# Substitutions in a minibinder against a Roadblock/LAMTOR2 domain

The target is a Roadblock/LAMTOR2 domain-containing protein.

Target sequence: MAHEADVLDELARLRARLPDVTGVLASGVDGLVLAHDAPDTHPETLAALSSAGLGIGLRLSDAAGDRSFRELLVRGEHGYVALYAAGSACVLTVLAGPRINVGRLHMEARRSGAYLAHLLDGTADDREDA

Starting binder sequence: PDSLDEVMSLVSKRMRKLRAQGEVDPDVFAEVTADVALEEPITKEVAEQVVALILLQLLSIPNEEKKRKIEEKIKRIQ

Computed backbone of the complex, before any changes:
């Protein structure tokens, strides 16, 4: 798939900008993994849980009074799982250690999510070279 | 499959085939997840995990008829 390499490159750039990131995954709301670098995970399960989690985050934002959704952050004992929309059809999932600068994480991940949305808007048949 | 991870690997394989044949509806993911759980031998623990995931997926499906069909499949899993 021609766009998989471009998605993987963006994931690599995100990790390089944020050294405390321990894993990255880009996936569709249809559960398909587009690219990942998330050792010690099961990317298909992570993708499924991420799309469900993003949906809950969007519904919570609506229920709380139309608070424009930005991200969903799950803080665990040993780190974070952060979910970002990449357009309407895709999710960027970032795993990070507990000492990451959360503000910078959100800024950089939303930037990557926007870039991925642009790339993946072109995965329809009318833009695919192969 | 003896884990949620293995179920989701099978689901992903089917979703890739469906996507290659054309666009899929946003609700197809939940239906395929339920279908895999019905077709594969899974333990009660794995079935409970799969049902919990499907119930979360249903929250994102606006079509009530499609939700009802998937809910009926959930009953058969359990």
């Amino acid at each position: 798939m021609a766009h998989e390499a471009d998605v993987l490159d963006e994931l690599a750039r995100l990790r390089a900008r944020l050294p405390d990131v321990t894993g990255v995954l880009a996936s569709g709301v249809d559960g398909l993994v587009l690219a990942h670098d998330a050792p010690d995970t099961h990317p298909e399960t992570l993708a499924a849980l991420s799309s469900a989690g993003l949906g809950i985050g969007l519904r919570l934002s609506d229920a709380a009074g139309d608070r424009s959704f930005r991200e969903l952050l799950v803080r665990g004992e040993h780190g974070y799982v952060a979910l970002y929309a990449a357009g309407s059809a895709c999710v960027l999932t970032v795993l990070a250690g507990p000492r990451i600068n959360v503000g910078r994480l959100h800024m950089e991940a939303r930037r990557s999510g926007a870039y991925l949305a642009h790339l993946l808007d072109g995965t329809a048949d009318d833009r695919e070279d192969a | 499959p003896d884990s949620l991870d293995e179920v989701m690997s099978l689901v992903s394989k089917r979703m890739r085939k469906l996507r290659a044949q054309g666009e899929v509806d946003p609700d197809v993911f939940a239906e395929v997840t339920a279908d895999v759980a019905l077709e594969e031998p899974i333990t009660k623990e794995v079935a409970e995990q799969v049902v919990a995931l499907i119930l979360l997926q249903l929250l994102s499906i606006p079509n009530e008829e499609k939700k009802r069909k998937i809910e009926e499949k959930i009953k058969r899993i359990q």

Every structure here, and every gain, loss or tie, is computed rather than measured.

## Round 1: Ser12 to Asp and Phe29 to Trp

The starting binder is the first parent sequence. Its Ser12, in helix 1, touches target Glu44, and its Phe29, in helix 2, rests on target Asp30, Gly31 and Ala48. How do Asp12 and Trp29 affect complex formation?

Result: Complex formation is predicted to be disfavoured, so the parent sequence stays. No reliable bound arrangement emerges. Charge repulsion from target Glu44 or the bulk of Trp could be responsible.

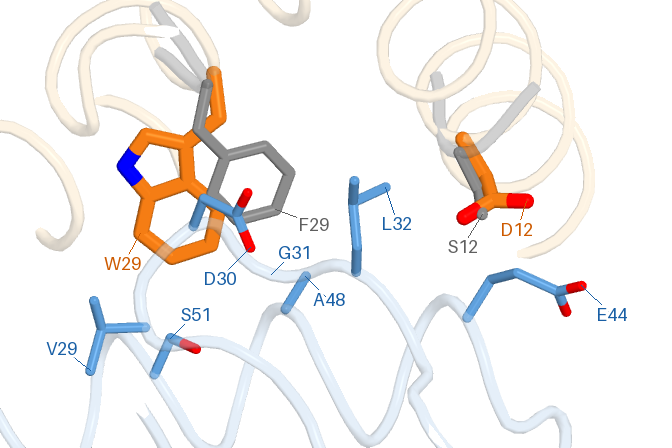
Ser12 to Asp and Phe29 to Trp near target Asp30, Glu44 and Ala48, with old side chains gray, new ones orange and target residues blue. Throughout, dashed lines are the polar contacts of just the one model drawn; a bond that most other predictions lack is treated as absent in the text.

## Round 2: Ser12 to Tyr

Binder Ser12, beside target Glu44, becomes a large aromatic residue. Is this a worse binder than the parent sequence?

Result: Yes, it is predicted to bind worse and is dropped. Its position on the target is uncertain; the site may lack room for a ring.

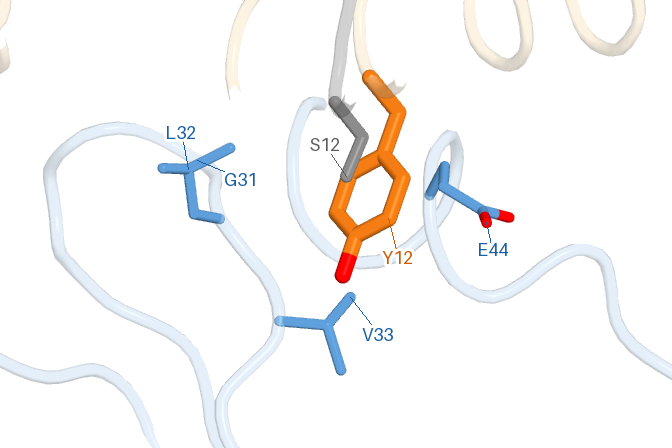
Ser12 to Tyr near target Leu32 and Glu44.

## Round 3: Phe29 to Arg

Arg replaces the binder ring that lies against target Asp30, Gly31 and Ala48. How does the variant compare?

Result: It probably matches the parent sequence, which is retained. Arg29 keeps those contacts and hydrogen bonds to the backbone of target Asp30, while binder Leu53 loses target Ala48. Gain and loss may cancel.

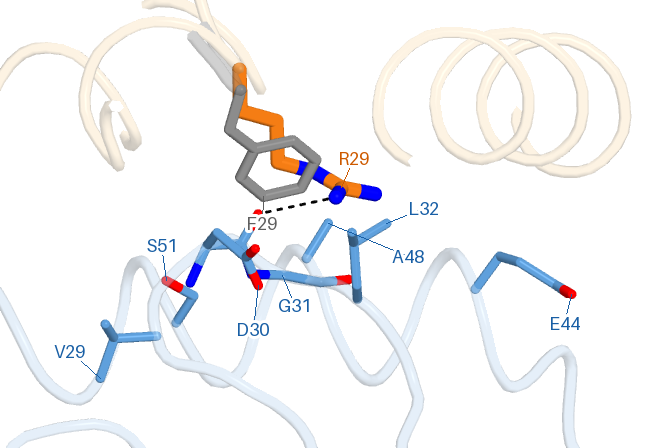
Phe29 to Arg near target Asp30, Gly31 and Ala48.

## Round 4: Asp5 to Pro and Arg16 to Tyr

In binder helix 1, Asp5 hydrogen bonds to target His42 and Thr45, and Arg16 leans on target Leu32. Does the variant with Pro5 and Tyr16 lose affinity?

Result: Yes, predicted affinity is lost, and neither substitution is kept. The complex cannot be modelled with confidence. Pro lacks the hydrogen-bonding side chain and may distort the helix, though Tyr could also contribute.

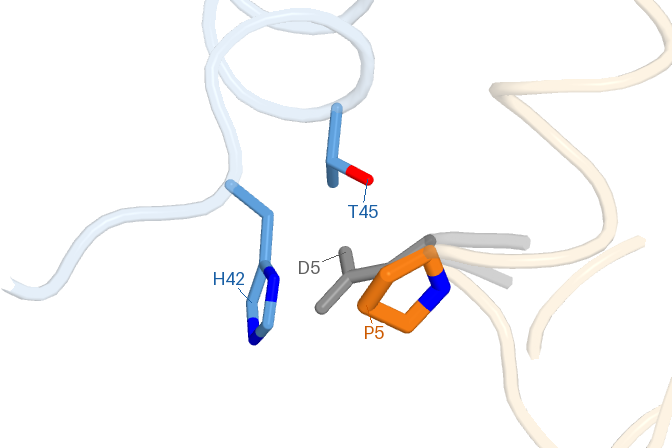
Asp5 to Pro near target His42 and Thr45.

## Round 5: Leu56 to Gly

Leu56, in binder helix 3, contacts target Ile56. Which way does affinity move when Gly removes the side chain?

Result: Upward, by prediction, and this variant becomes the parent sequence. Gly56 only grazes target Ala52 and Ile56, but binder Leu53 now reaches target Leu49. Removing bulk may let helix 3 settle more favourably.

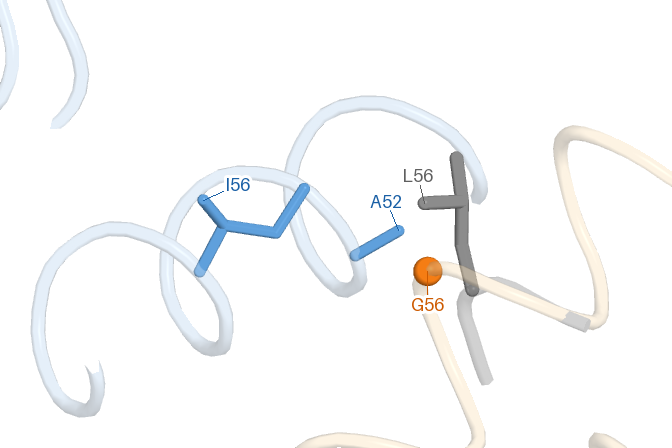
Leu56 to Gly near target Ala52 and Ile56.

## Round 6: Arg16 to Lys and Phe29 to Ala

Binder Arg16 now touches target Leu32 and forms a salt bridge with target Glu44; Phe29 covers target Asp30, Gly31 and Ala48. What do Lys16 and Ala29 do to complex formation?

Result: It is predicted to be disfavoured, and the pair is dropped. Lys16 only brushes target Leu32, without the salt bridge, and Ala29 scarcely reaches target Asp30. Either loss could explain the decline.

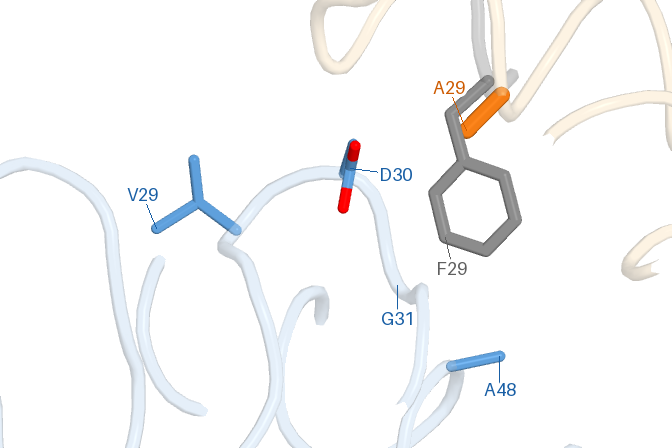
Phe29 to Ala near target Asp30, Gly31 and Ala48.

## Round 7: Leu53 to Phe

Leu53, in binder helix 3, sits against target Ala48 and Leu49. Does Phe make a worse binder?

Result: Yes, modelled binding is worse, so Leu stays. Phe53 adds target Ala52, and binder Leu59 gains a backbone hydrogen bond to target Arg59. These added contacts do not explain the decline.

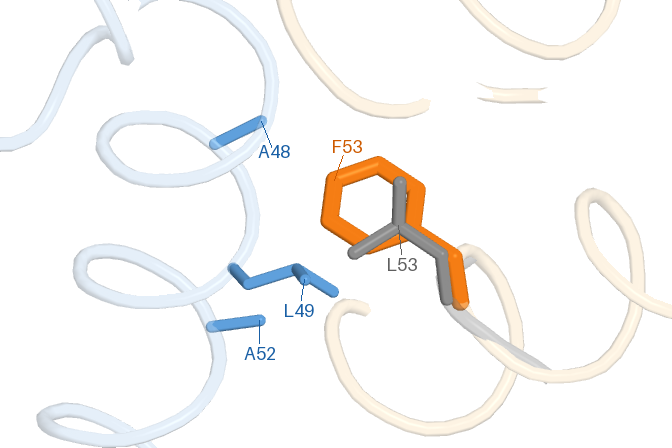
Leu53 to Phe near target Ala48, Leu49 and Ala52.

## Round 8: Met15 to Val and Phe29 to Ala

Met15, in binder helix 1, meets target Asp30 and Leu32, while Phe29 meets target Asp30, Gly31 and Ala48. How does shortening both affect the binder?

Result: It probably underperforms the parent sequence and is set aside. Val15 keeps only target Leu32, and Ala29 makes little contact. Binder Arg19 loses target Leu32, and binder Val24 loses target Asp30, suggesting a looser hold on this target loop.

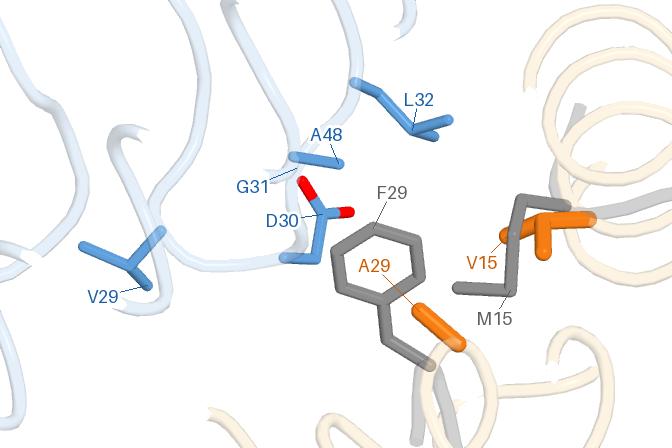
Met15 to Val and Phe29 to Ala near target Asp30, Leu32 and Ala48.

## Round 9: Leu4 to Arg and Ser12 to Thr

In binder helix 1, Leu4 touches target Thr45 and Ser12 touches target Glu44. Is affinity lost with Arg4 and Thr12?

Result: Yes, the predicted loss is large, and the parent sequence stands. No dependable complex is found. Charge at a nonpolar contact, or branching where space may be tight, could be the cause.

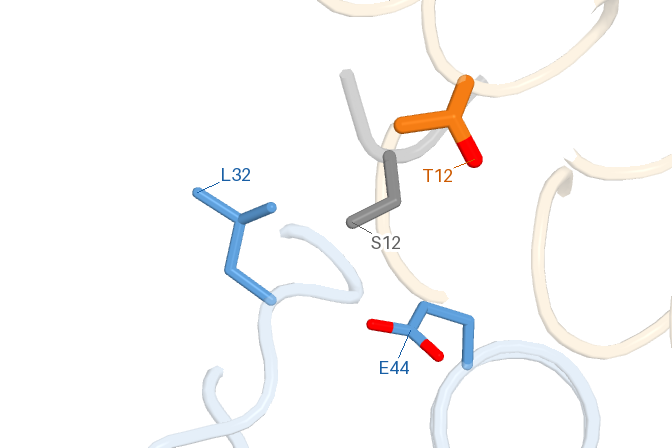
Ser12 to Thr near target Leu32 and Glu44, with the variant laid onto the earlier design's pose.

## Round 10: Met15 to Phe and Phe29 to Trp

Binder Met15 and Phe29 both lie on the target loop spanning Asp30 to Leu32. Where does affinity go when both grow larger?

Result: Sharply downward in the prediction, so neither is kept. The binder has no clear placement, perhaps because the larger rings crowd the same loop.

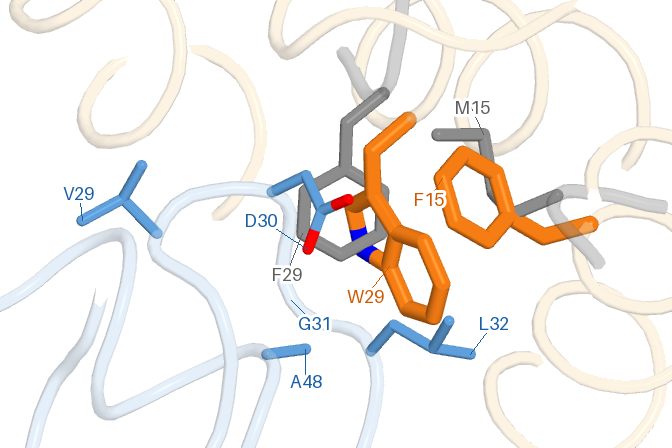
Met15 to Phe and Phe29 to Trp near target Asp30, Gly31 and Leu32.

## Round 11: Phe29 to Arg

Binder Phe29, still against target Asp30, Gly31 and Ala48, becomes Arg in a parent sequence that now carries Gly56. What happens to complex formation?

Result: It is predicted to be strongly disfavoured, with no trustworthy bound structure, and Phe stays. The same substitution is neutral alongside binder Leu56 in round 3, so tolerance for Arg seems to depend on the rest of the interface.

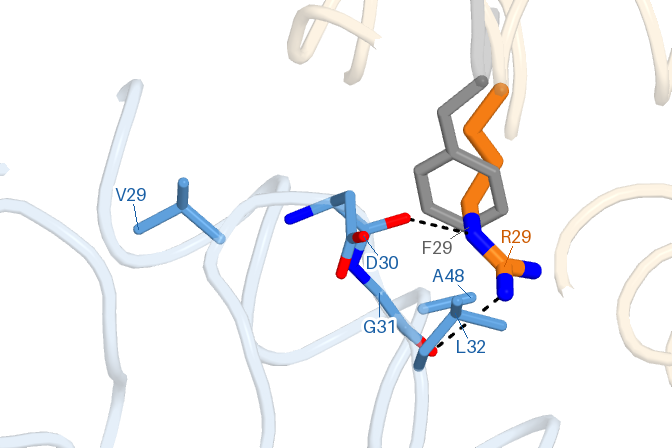
Phe29 to Arg near target Val29, Asp30 and Ala48.

## Round 12: Arg19 to Lys and Gln57 to Leu

Arg19, in binder helix 1, forms a salt bridge with target Asp30 and touches target Leu32. Gln57, in helix 3, hardly reaches target Ala52. Do Lys19 and Leu57 make a worse binder?

Result: No, it is predicted to bind far better and becomes the parent sequence. Lys19 preserves the old interactions, while Leu57 nestles against target Ser51 and Ala52. New nonpolar packing on these small residues is a plausible reason, although neither substitution is tested alone.

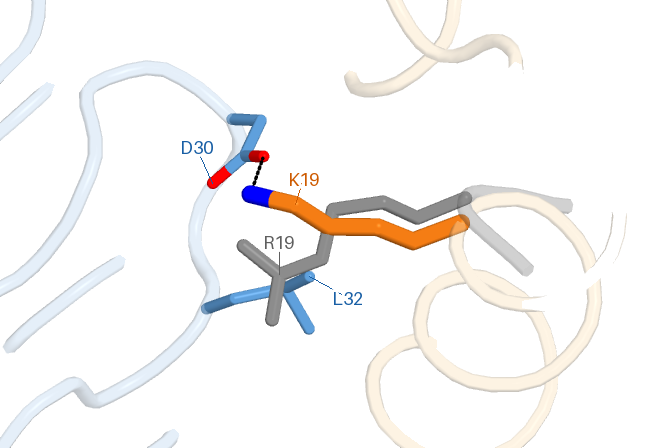
Arg19 to Lys near target Asp30 and Leu32.

## Round 13: Leu4 to Ala and Asp5 to Asn

Binder Leu4 rests on target Thr45; Asp5 hydrogen bonds to that residue and touches target His42. How does the variant with Ala4 and Asn5 fare?

Result: It probably underperforms the parent sequence and is dropped. Asn5 keeps the contacts of Asp, but Ala4 only skims target Thr45. Lost packing may matter, as may the missing charge.

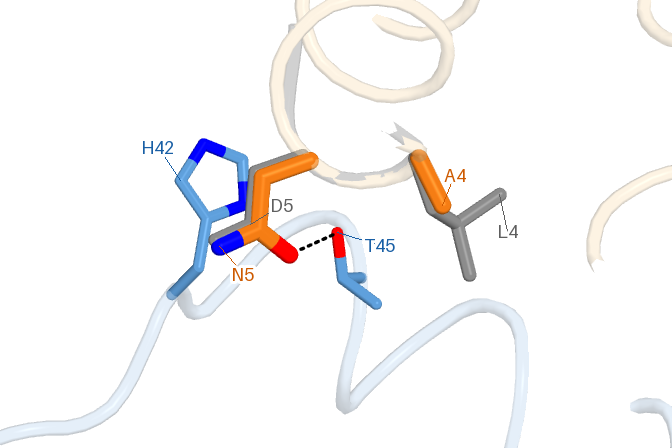
Leu4 to Ala and Asp5 to Asn near target His42 and Thr45.

## Round 14: Lys17 to Glu and Leu57 to Met

Lys17, in binder helix 1, has no consistent target contact, while Leu57 covers target Ser51 and Ala52. Do Glu17 and Met57 cost affinity?

Result: Yes, computed affinity falls, and neither is kept. Met57 only brushes target Ala48 and Ala52, and binder Leu59 loses target Gly55 and Arg59. Flexible Met may seat helix 3 less well. Glu17 makes no lasting contact, but its reversed charge could still matter.

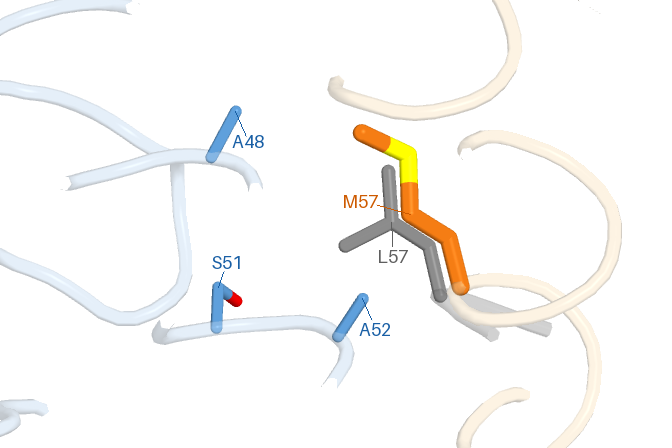
Leu57 to Met near target Ala48, Ser51 and Ala52.

## Round 15: Pro26 to Val and Leu53 to Ile

Pro26, in binder helix 2, contacts target Val29, and Leu53 contacts target Ala48 and Leu49. Which way does affinity move with Val26 and Ile53?

Result: Upward, as modelled, and both enter the parent sequence. Ile53 keeps the same partners, while Val26 only grazes target Val29. The contacts do not account for the gain.

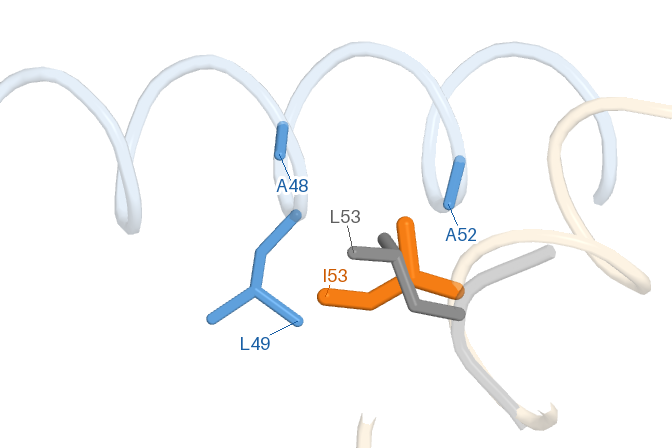
Leu53 to Ile near target Ala48, Leu49 and Ala52.

## Round 16: Met8 to Phe and Leu59 to Ala

Met8, in binder helix 1, lies on target Glu44, Thr45 and Ala48. Leu59, in helix 3, lies on target Gly55, Ile56 and Arg59. How do Phe8 and Ala59 affect complex formation?

Result: They are predicted to leave it about the same, and the parent sequence stays. Phe8 keeps the same partners, while Ala59 gives up target Ile56. Both may be tolerated, or their effects may offset.

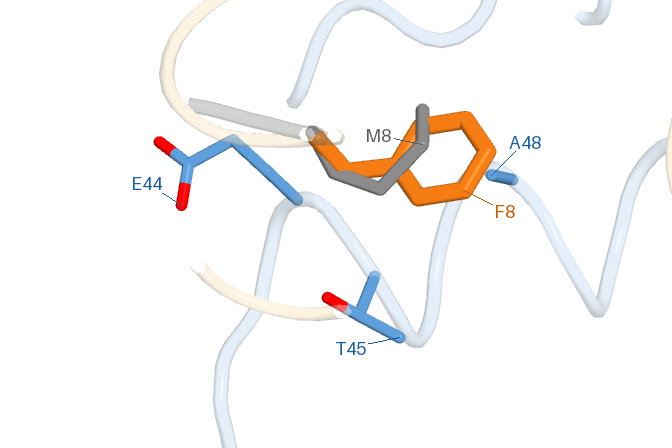
Met8 to Phe near target Glu44, Thr45 and Ala48.

## Round 17: Met8 to Leu

Binder Met8, against target Glu44, Thr45 and Ala48, becomes Leu. Is this a worse binder?

Result: No, it is expected to bind about the same, and Met is retained. Leu8 touches the same residues, suggesting that several nonpolar shapes fit here.

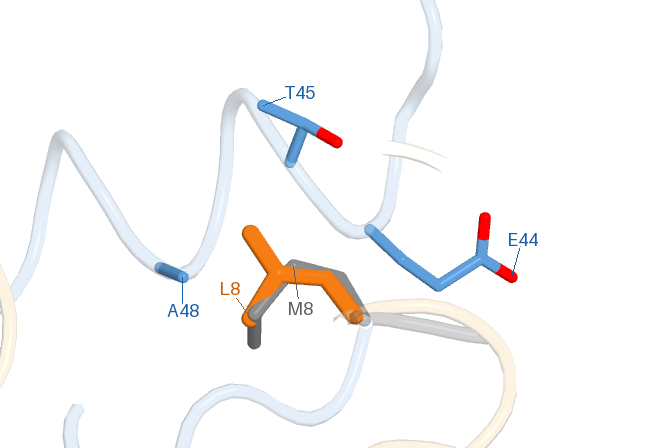
Met8 to Leu near target Glu44, Thr45 and Ala48.

## What this target wants from a binder

The best design carries Arg19 to Lys, Pro26 to Val, Leu53 to Ile, Leu56 to Gly and Gln57 to Leu. It is predicted to bind far better than the starting binder.

Final sequence: PDSLDEVMSLVSKRMRKLKAQGEVDVDVFAEVTADVALEEPITKEVAEQVVAIILGLLLSIPNEEKKRKIEEKIKRIQ

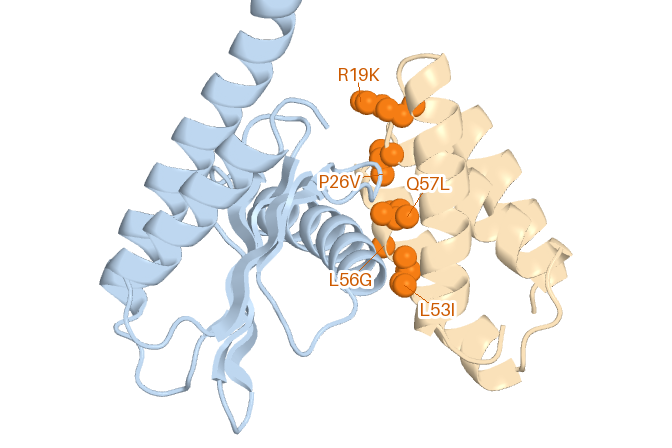
The final complex, with the target pale blue, the binder pale orange and side chains that differ from the start as orange spheres.

Along the target helix from Ala48 to Ala52, the predictions favour branched aliphatic side chains, Ile at binder position 53 and Leu at 57, with Gly rather than Leu at 56. Ile53 arrives with Val26, and Leu57 with Lys19, so the credit belongs to each pair.

At the target's Asp30 to Leu32 loop, they favour binder Met15 and Phe29 for packing, Arg16 against target Leu32, and a positive charge at 19 facing target Asp30. Near target His42, Glu44 and Thr45, they favour binder Leu4, a hydrogen-bonding Asp5 and a small Ser12, while position 8 appears to accept several nonpolar residues.

The predictions argue against larger residues at binder position 12, Phe at 53, and Arg at 29 alongside Gly56. Variants with Ala or Trp at 29, Val or Phe at 15, Ala or Arg at 4, Pro or Asn at 5, or Met at 57 also fall behind, though each carries a second substitution that may share the blame.